# Side-chain preferences of a minibinder against a Maritalea SRPBCC protein

The target was an SRPBCC domain-containing protein from Maritalea. Its binding site combined several loops with stretches of strand and one helical residue.

Target sequence: MIEPVVVDVKTKKSPIDAFEFFTKRMHDFWPMGHSICKEPRTGLVVELKLGGRWYEVCGEQECDWGRVLEFTPGERILFAWHLNAEWEFDPEVYTEVLVTFSATSDGTAVRLTHSKLERYGERAASVRQSLGAETGWPDIIGAFEKLVS

Starting binder, a helical design of 75 residues: NEEEEEAEIVEELLREFLEAAREWKENRGDAEARARFRAAYNAFWDRLEGSSLDFDEVSAILSSPAYQEILRLLQ

Predicted structure:
Amino acid sequence: MIEPVVVDVKTKKSPIDAFEFFTKRMHDFWPMGHSICKEPRTGLVVELKLGGRWYEVCGEQECDWGRVLEFTPGERILFAWHLNAEWEFDPEVYTEVLVTFSATSDGTAVRLTHSKLERYGERAASVRQSLGAETGWPDIIGAFEKLVS
Amino acid sequence: NEEEEEAEIVEELLREFLEAAREWKENRGDAEARARFRAAYNAFWDRLEGSSLDFDEVSAILSSPAYQEILRLLQ
């Protein structure tokens, strides 16, 4: 069993505003070094509907990351993550990224949880280590925290 | 009606996706099986995304035995 990666941040934005910032401004906060494309990223898109694409735009190319499995505006969004251990899109590979938005006394607690990592098989421990490192999800969600505030 | 027709189309694509997943699982080195699996993935998801199905209908499809079997095969 592989423990999920969990990253927690807070913002003074309301849950719905934080949710909208996360889903609509993803290109603005997501560090440019976190990309699977060969060209510099010019867009990062969440198509906010069930089955919607999660993908980056890099010049003339689109590089898919996954799909929207479920969401409730202002509360949560669940993605299928289809990137393999080599950071390539592979629909055979399936893990889950859940982002929750919970009201606090003065804003919103935002939690990202990347689970099902055992589905990477023999590569699961190394992938979990990379995702959980300061240069992984903490870097990405830390950038979100800085820009949403 | 149109929603029933859309659901039937998506469900047929799901059955084709399941068949492609089974073929790929049993033929892990066959580039053609891999290509058919990836094409079936795209066909299913693109049609589901493009549909007017509501949350309950999509949830039923993603909870269906066929979709759950695909997830099991890909473990």

All structures and outcomes were computed rather than measured. Each trial made replacements in the best binder so far, called the reference, and was judged against it.

## Helix 2 and its charged partners

In trial 1, R28->S/R38->I was predicted to be neutral. The arginines' salt bridges to target E92 and D90 disappeared, but I38 still lay against target P91. Binder K25 paired with E92, perhaps compensating.

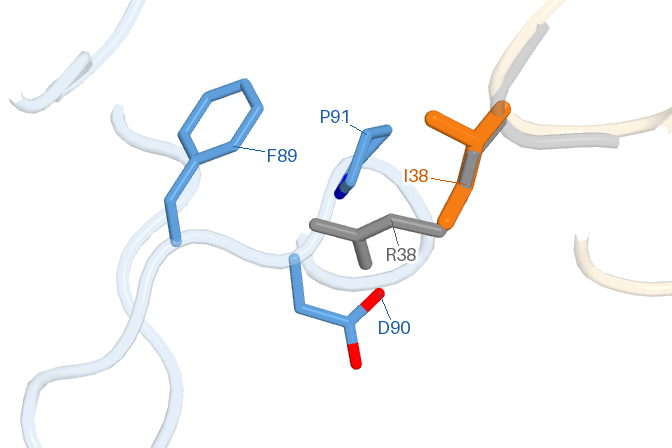
R38->I beside target F89, D90 and P91, with the old side chain gray, the new one orange and target residues blue. In every panel, a dashed line is a polar contact in that particular model; only those that persist from model to model count as bonds in the text.

With E49->I in trial 2, the modelled interface deteriorated sharply, and the binder could not be placed reliably. The glutamate had bridged to target R67 and rested against target K49, G51 and G52, with a backbone hydrogen bond to K49. A branched hydrocarbon may fit poorly so near the target's backbone.

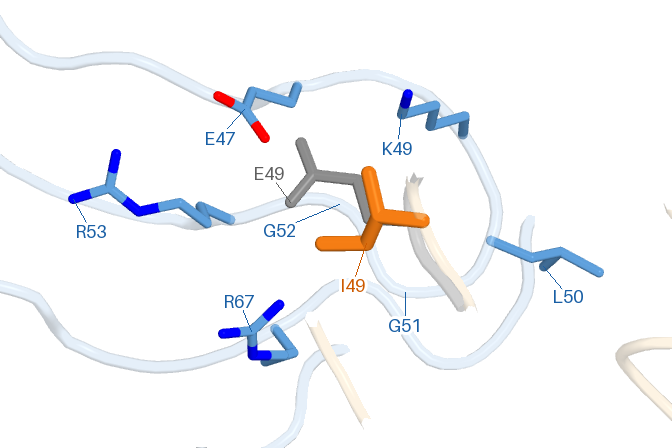
E49->I near target K49, G51, G52 and R67.

R38->Q ranked lower in trial 3. Glutamine kept the contact with target P91 but lost the salt bridge to D90. Since trial 1 had tolerated that loss, charge alone seemed an incomplete explanation; isoleucine may cover the proline ring better.

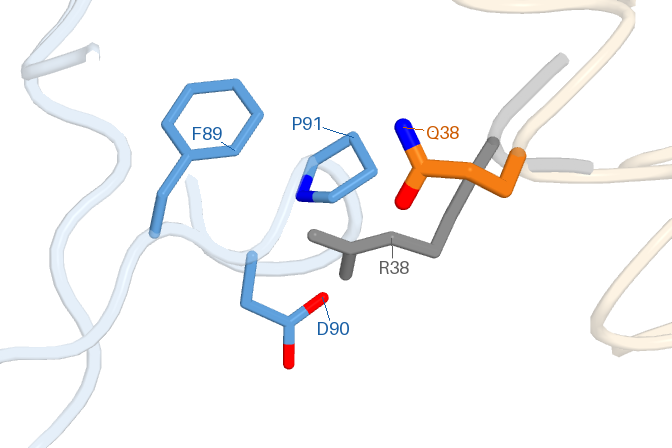
R38->Q beside target F89, D90 and P91.

## Helices 2 and 4 at the R67 and R119 patches

Trial 4, Y67->W/L71->A, was predicted to be deleterious. Binder position 67 went from no steady contact to grazing target L69. Alanine still touched target Y94 but lacked the leucine's backbone hydrogen bond to R119. Neither replacement was tested alone.

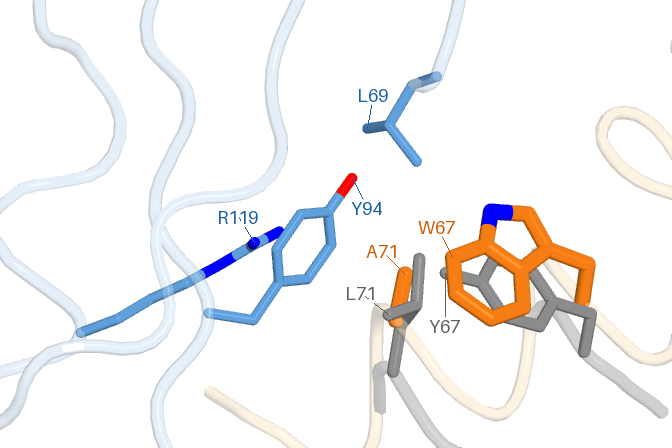
Y67->W/L71->A with target L69, Y94 and R119.

F37->K/E49->Y, in trial 5, was predicted to destabilize the complex severely, leaving no trustworthy binding mode. Lysine replaced a ring that had covered target P91 and E92, while tyrosine brought bulk to the position facing target G51 and G52. Either could have been responsible.

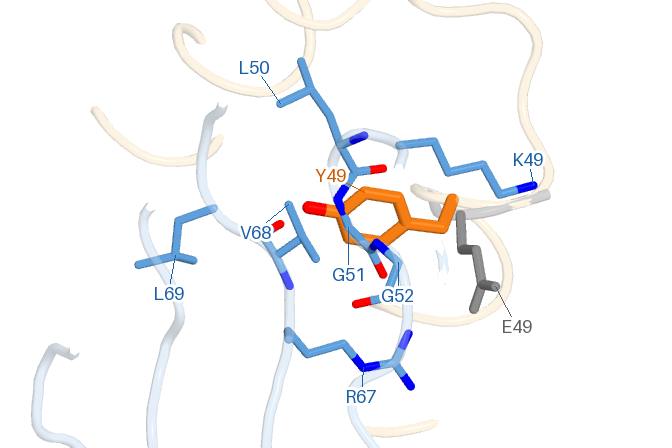
E49->Y, with the variant laid onto the earlier pose, near target K49, G51, G52 and R67.

In trial 6, D46->Q/L48->Y ranked far lower, and its placement was uncertain. The pair removed the charge that bridged to target R67 and enlarged a residue that had only brushed target L50. Their effects could not be separated.

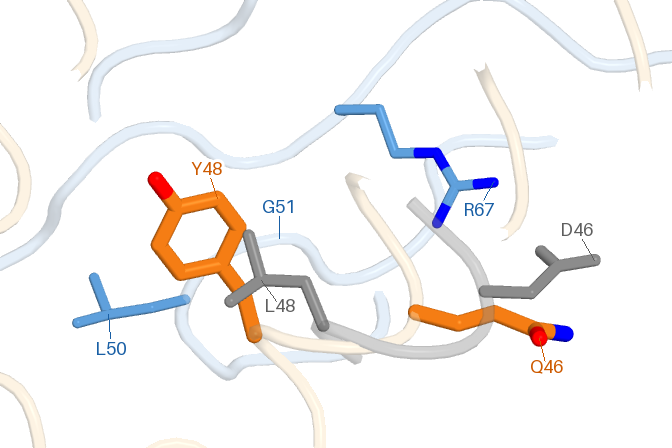
D46->Q/L48->Y near target L50, G51 and R67.

The modelled interface deteriorated with Q75->D in trial 7. Aspartate kept the glutamine's contact with target R119 and added a salt bridge. Elsewhere, target E92 lost its bonds to binder W24 and R28 while gaining R34, a rearrangement that may have outweighed the new pairing.

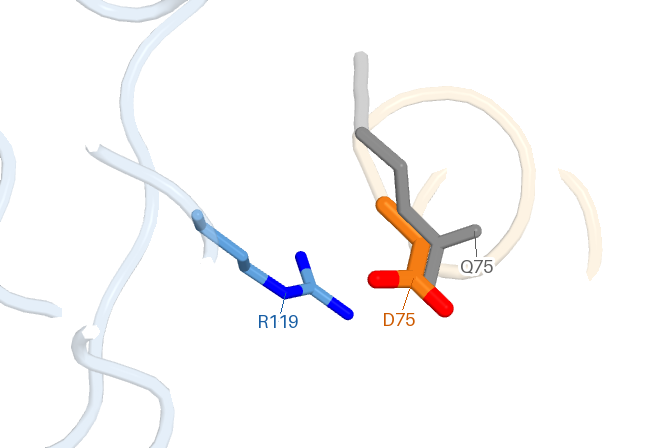
Q75->D beside target R119.

## The aromatic face of helix 2 and neighboring helix 3

W45->F was predicted to be deleterious in trial 8. Tryptophan had spanned target G51, R67 and L69, whereas phenylalanine reached only the latter two. The smaller ring, which also lacks a polar group, apparently covered this patch less well.

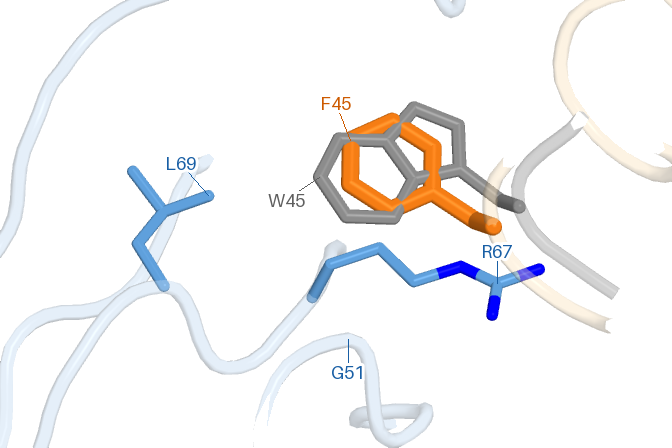
W45->F against target G51, R67 and L69.

Trial 9, W45->Y/E49->A, improved the modelled interface greatly and became the reference. Tyrosine lay against target G51 and R67, while binder L62 took over the contact with L69. Alanine gave up the R67 salt bridge and the G52 contact but kept the backbone hydrogen bond to target K49. It also removed a negative charge near target E47, plausibly relieving repulsion, although neither replacement could be credited alone.

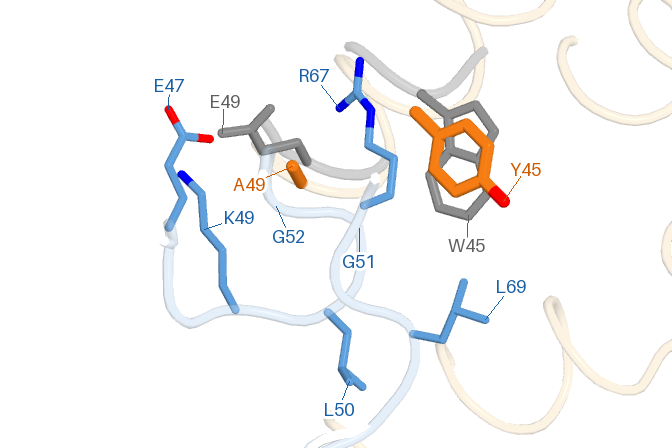
W45->Y/E49->A among target E47, K49, G51, R67 and L69.

F37->E/Y45->F ranked far lower in trial 10, with no dependable pose. It put a carboxylate where a ring had met target P91 and the acidic E92, and removed the hydroxyl from the ring beside target R67. Both could have contributed.

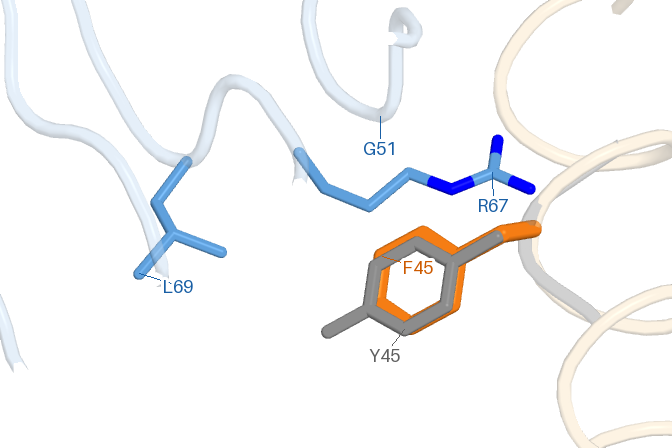
Y45->F, with the variant laid onto the earlier pose, near target G51, R67 and L69.

In trial 11, Y41->H was predicted to be strongly deleterious, and the binder's position became uncertain. Tyrosine had nestled among target H82, F89 and P91 and hydrogen-bonded to H82. Histidine was probably too short and polar to do both.

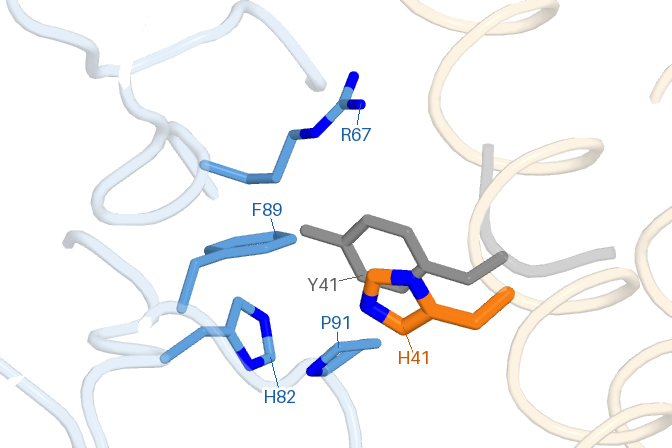
Y41->H among target R67, H82, F89 and P91.

The modelled interface deteriorated markedly with V58->I in trial 12. Both residues touched target L50, so the contacts did not explain the result. Extra bulk on a side chain branched near the backbone may have been hard to accommodate.

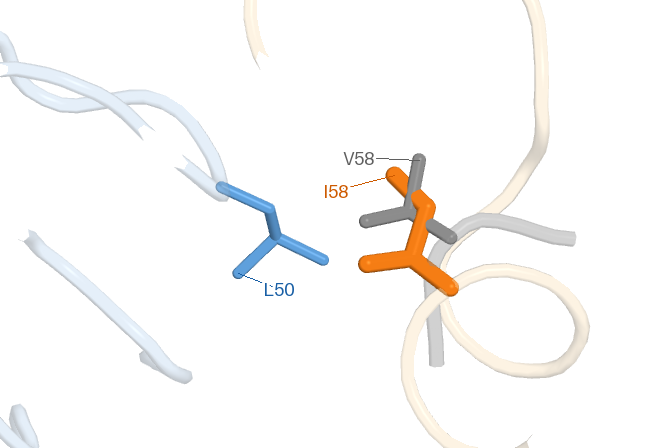
V58->I beside target L50.

Y41->V, in trial 13, ranked far lower and yielded no convincing complex. Valine offered neither a ring for target F89 and P91 nor a hydroxyl for H82. Together with trial 11, this suggested that the position needed tyrosine's reach.

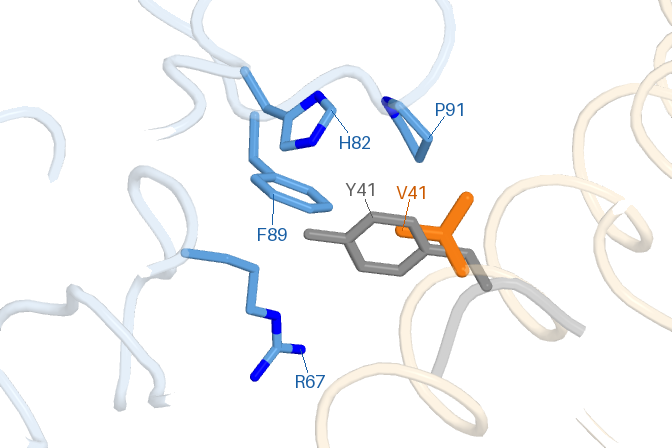
Y41->V among target R67, H82, F89 and P91.

## Contacts from the E92 loop across to L50

W24->R was predicted to be neutral in trial 14, and the reference stayed unchanged. A salt bridge to target E92 replaced the tryptophan's hydrogen bond, while binder D46 lost its bridge to target R67. Matching the charge of E92 brought no evident net gain.

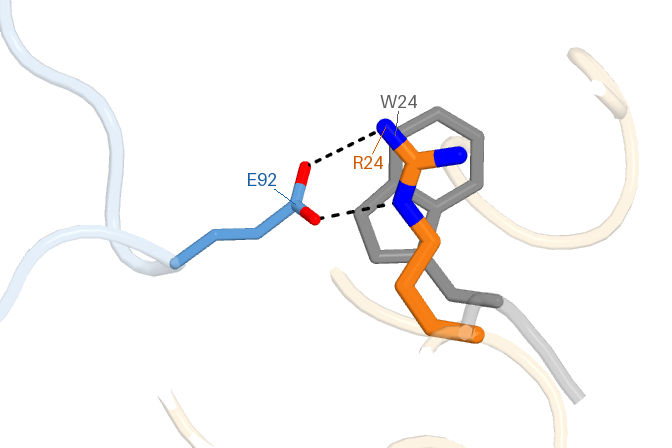
W24->R beside target E92.

In trial 15, W24->L was predicted to stabilize the complex and was carried forward. Leucine touched target E92 without a hydrogen bond. Binder R34 and R38 bridged to E92 in place of R28, and Y41 hydrogen-bonded to target R67 as D46 let go. The smaller side chain may have allowed helix 2 to settle more favorably.

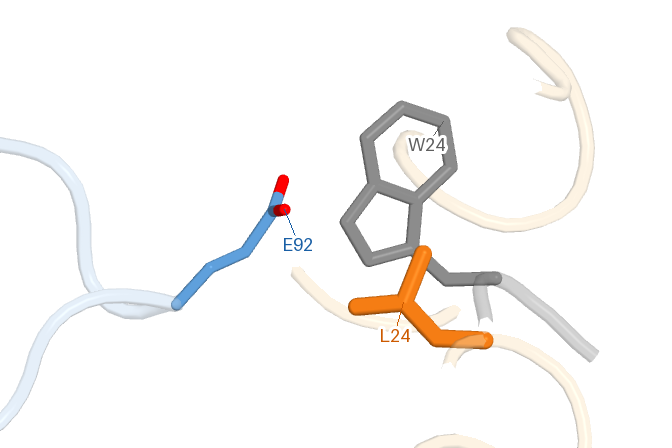
W24->L beside target E92.

Y45->F ranked lower in trial 16. Phenylalanine kept target G51 and R67 and added L69, but binder R38 lost its salt bridges and Y41 its bond to R67. The hydroxyl therefore seemed useful, perhaps indirectly, since it had shown no hydrogen bond to the target.

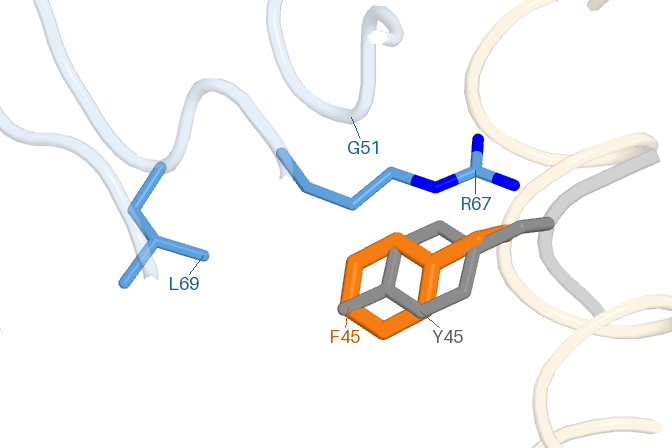
Y45->F against target G51, R67 and L69.

R38->K/F55->M left the modelled interface about level in trial 17 and was not retained. Lysine kept target P91 but lost the bridges to D90 and E92. Methionine, flexible and hydrophobic, covered target L50 and F71 as phenylalanine had.

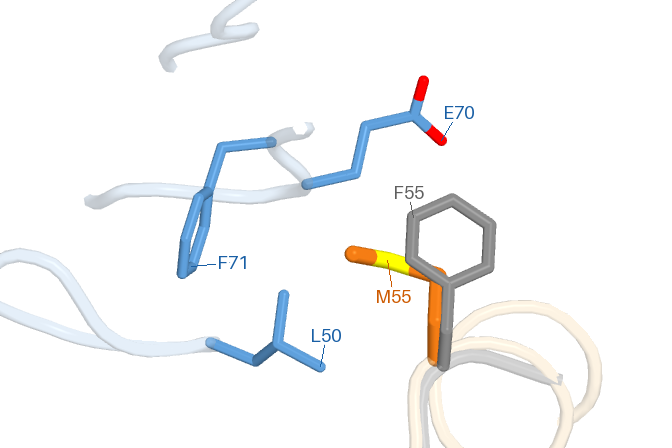
F55->M, with the old binder laid onto the new pose, near target L50, E70 and F71.

Trial 18, F37->Q, was predicted to destabilize the complex greatly. Glutamine only skimmed target P91 and E92, where the ring had sat closely. This isolated replacement suggested a need for a broad nonpolar surface, consistent with trials 5 and 10.

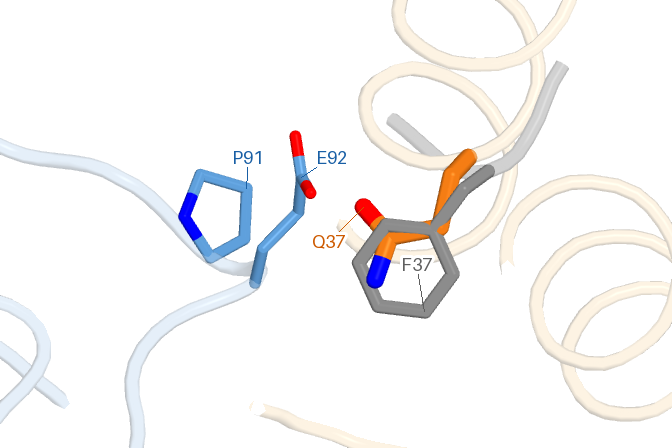
F37->Q beside target P91 and E92.

V58->Q was predicted to be beneficial in trial 19 and became the reference. Glutamine maintained the contact with target L50. Binder D46 regained target R67 and A49 settled against K49 and G51, although some polar contacts were lost, including the A49 backbone bond. Unlike valine and isoleucine, glutamine is unbranched near the backbone, which may have eased the fit.

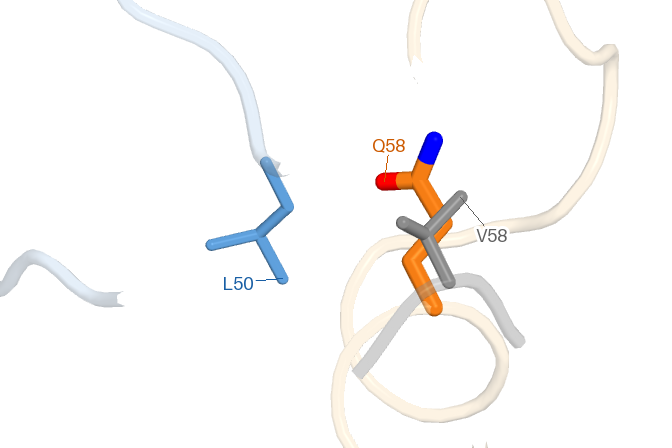
V58->Q beside target L50.

## The interface as a whole

The best design carried W24->L/W45->Y/E49->A/V58->Q. It ranked far higher than the start, and its interface was predicted with confidence.

Final sequence: NEEEEEAEIVEELLREFLEAARELKENRGDAEARARFRAAYNAFYDRLAGSSLDFDEQSAILSSPAYQEILRLLQ

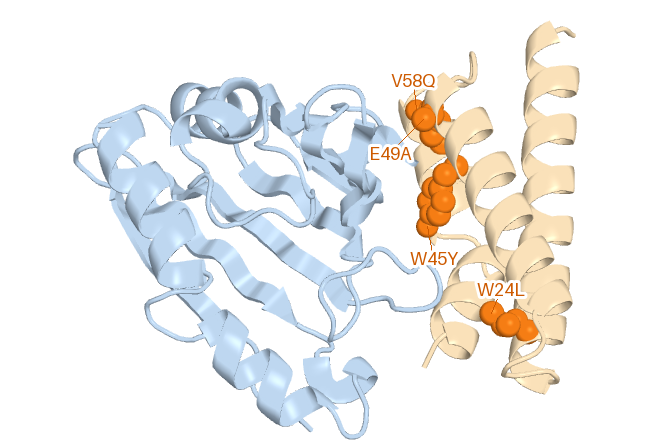
The final complex, with the target pale blue, the binder pale orange and side chains differing from the start as orange spheres.

The predictions favored an interface carried by aromatic residues on helix 2: F37 over target P91 and E92, Y41 against target H82, F89 and P91, and Y45 beside target R67, the last paired with a small, uncharged A49 facing target K49 and G51. Around these, they favored leucine at binder position 24 and glutamine at 58, and tolerated phenylalanine or methionine at 55 against target L50 and F71. Binder D46 and L71 remained, although each was only replaced as part of a pair.

The replacements to avoid were polar residues at binder position 37, shorter ones at 41, phenylalanine at 45, bulky ones at 49 and isoleucine at 58, along with glutamine at 38 and aspartate at 75. New salt bridges at 24 and 75 brought no predicted gain, suggesting that this target rewarded close fit more than added charge pairing.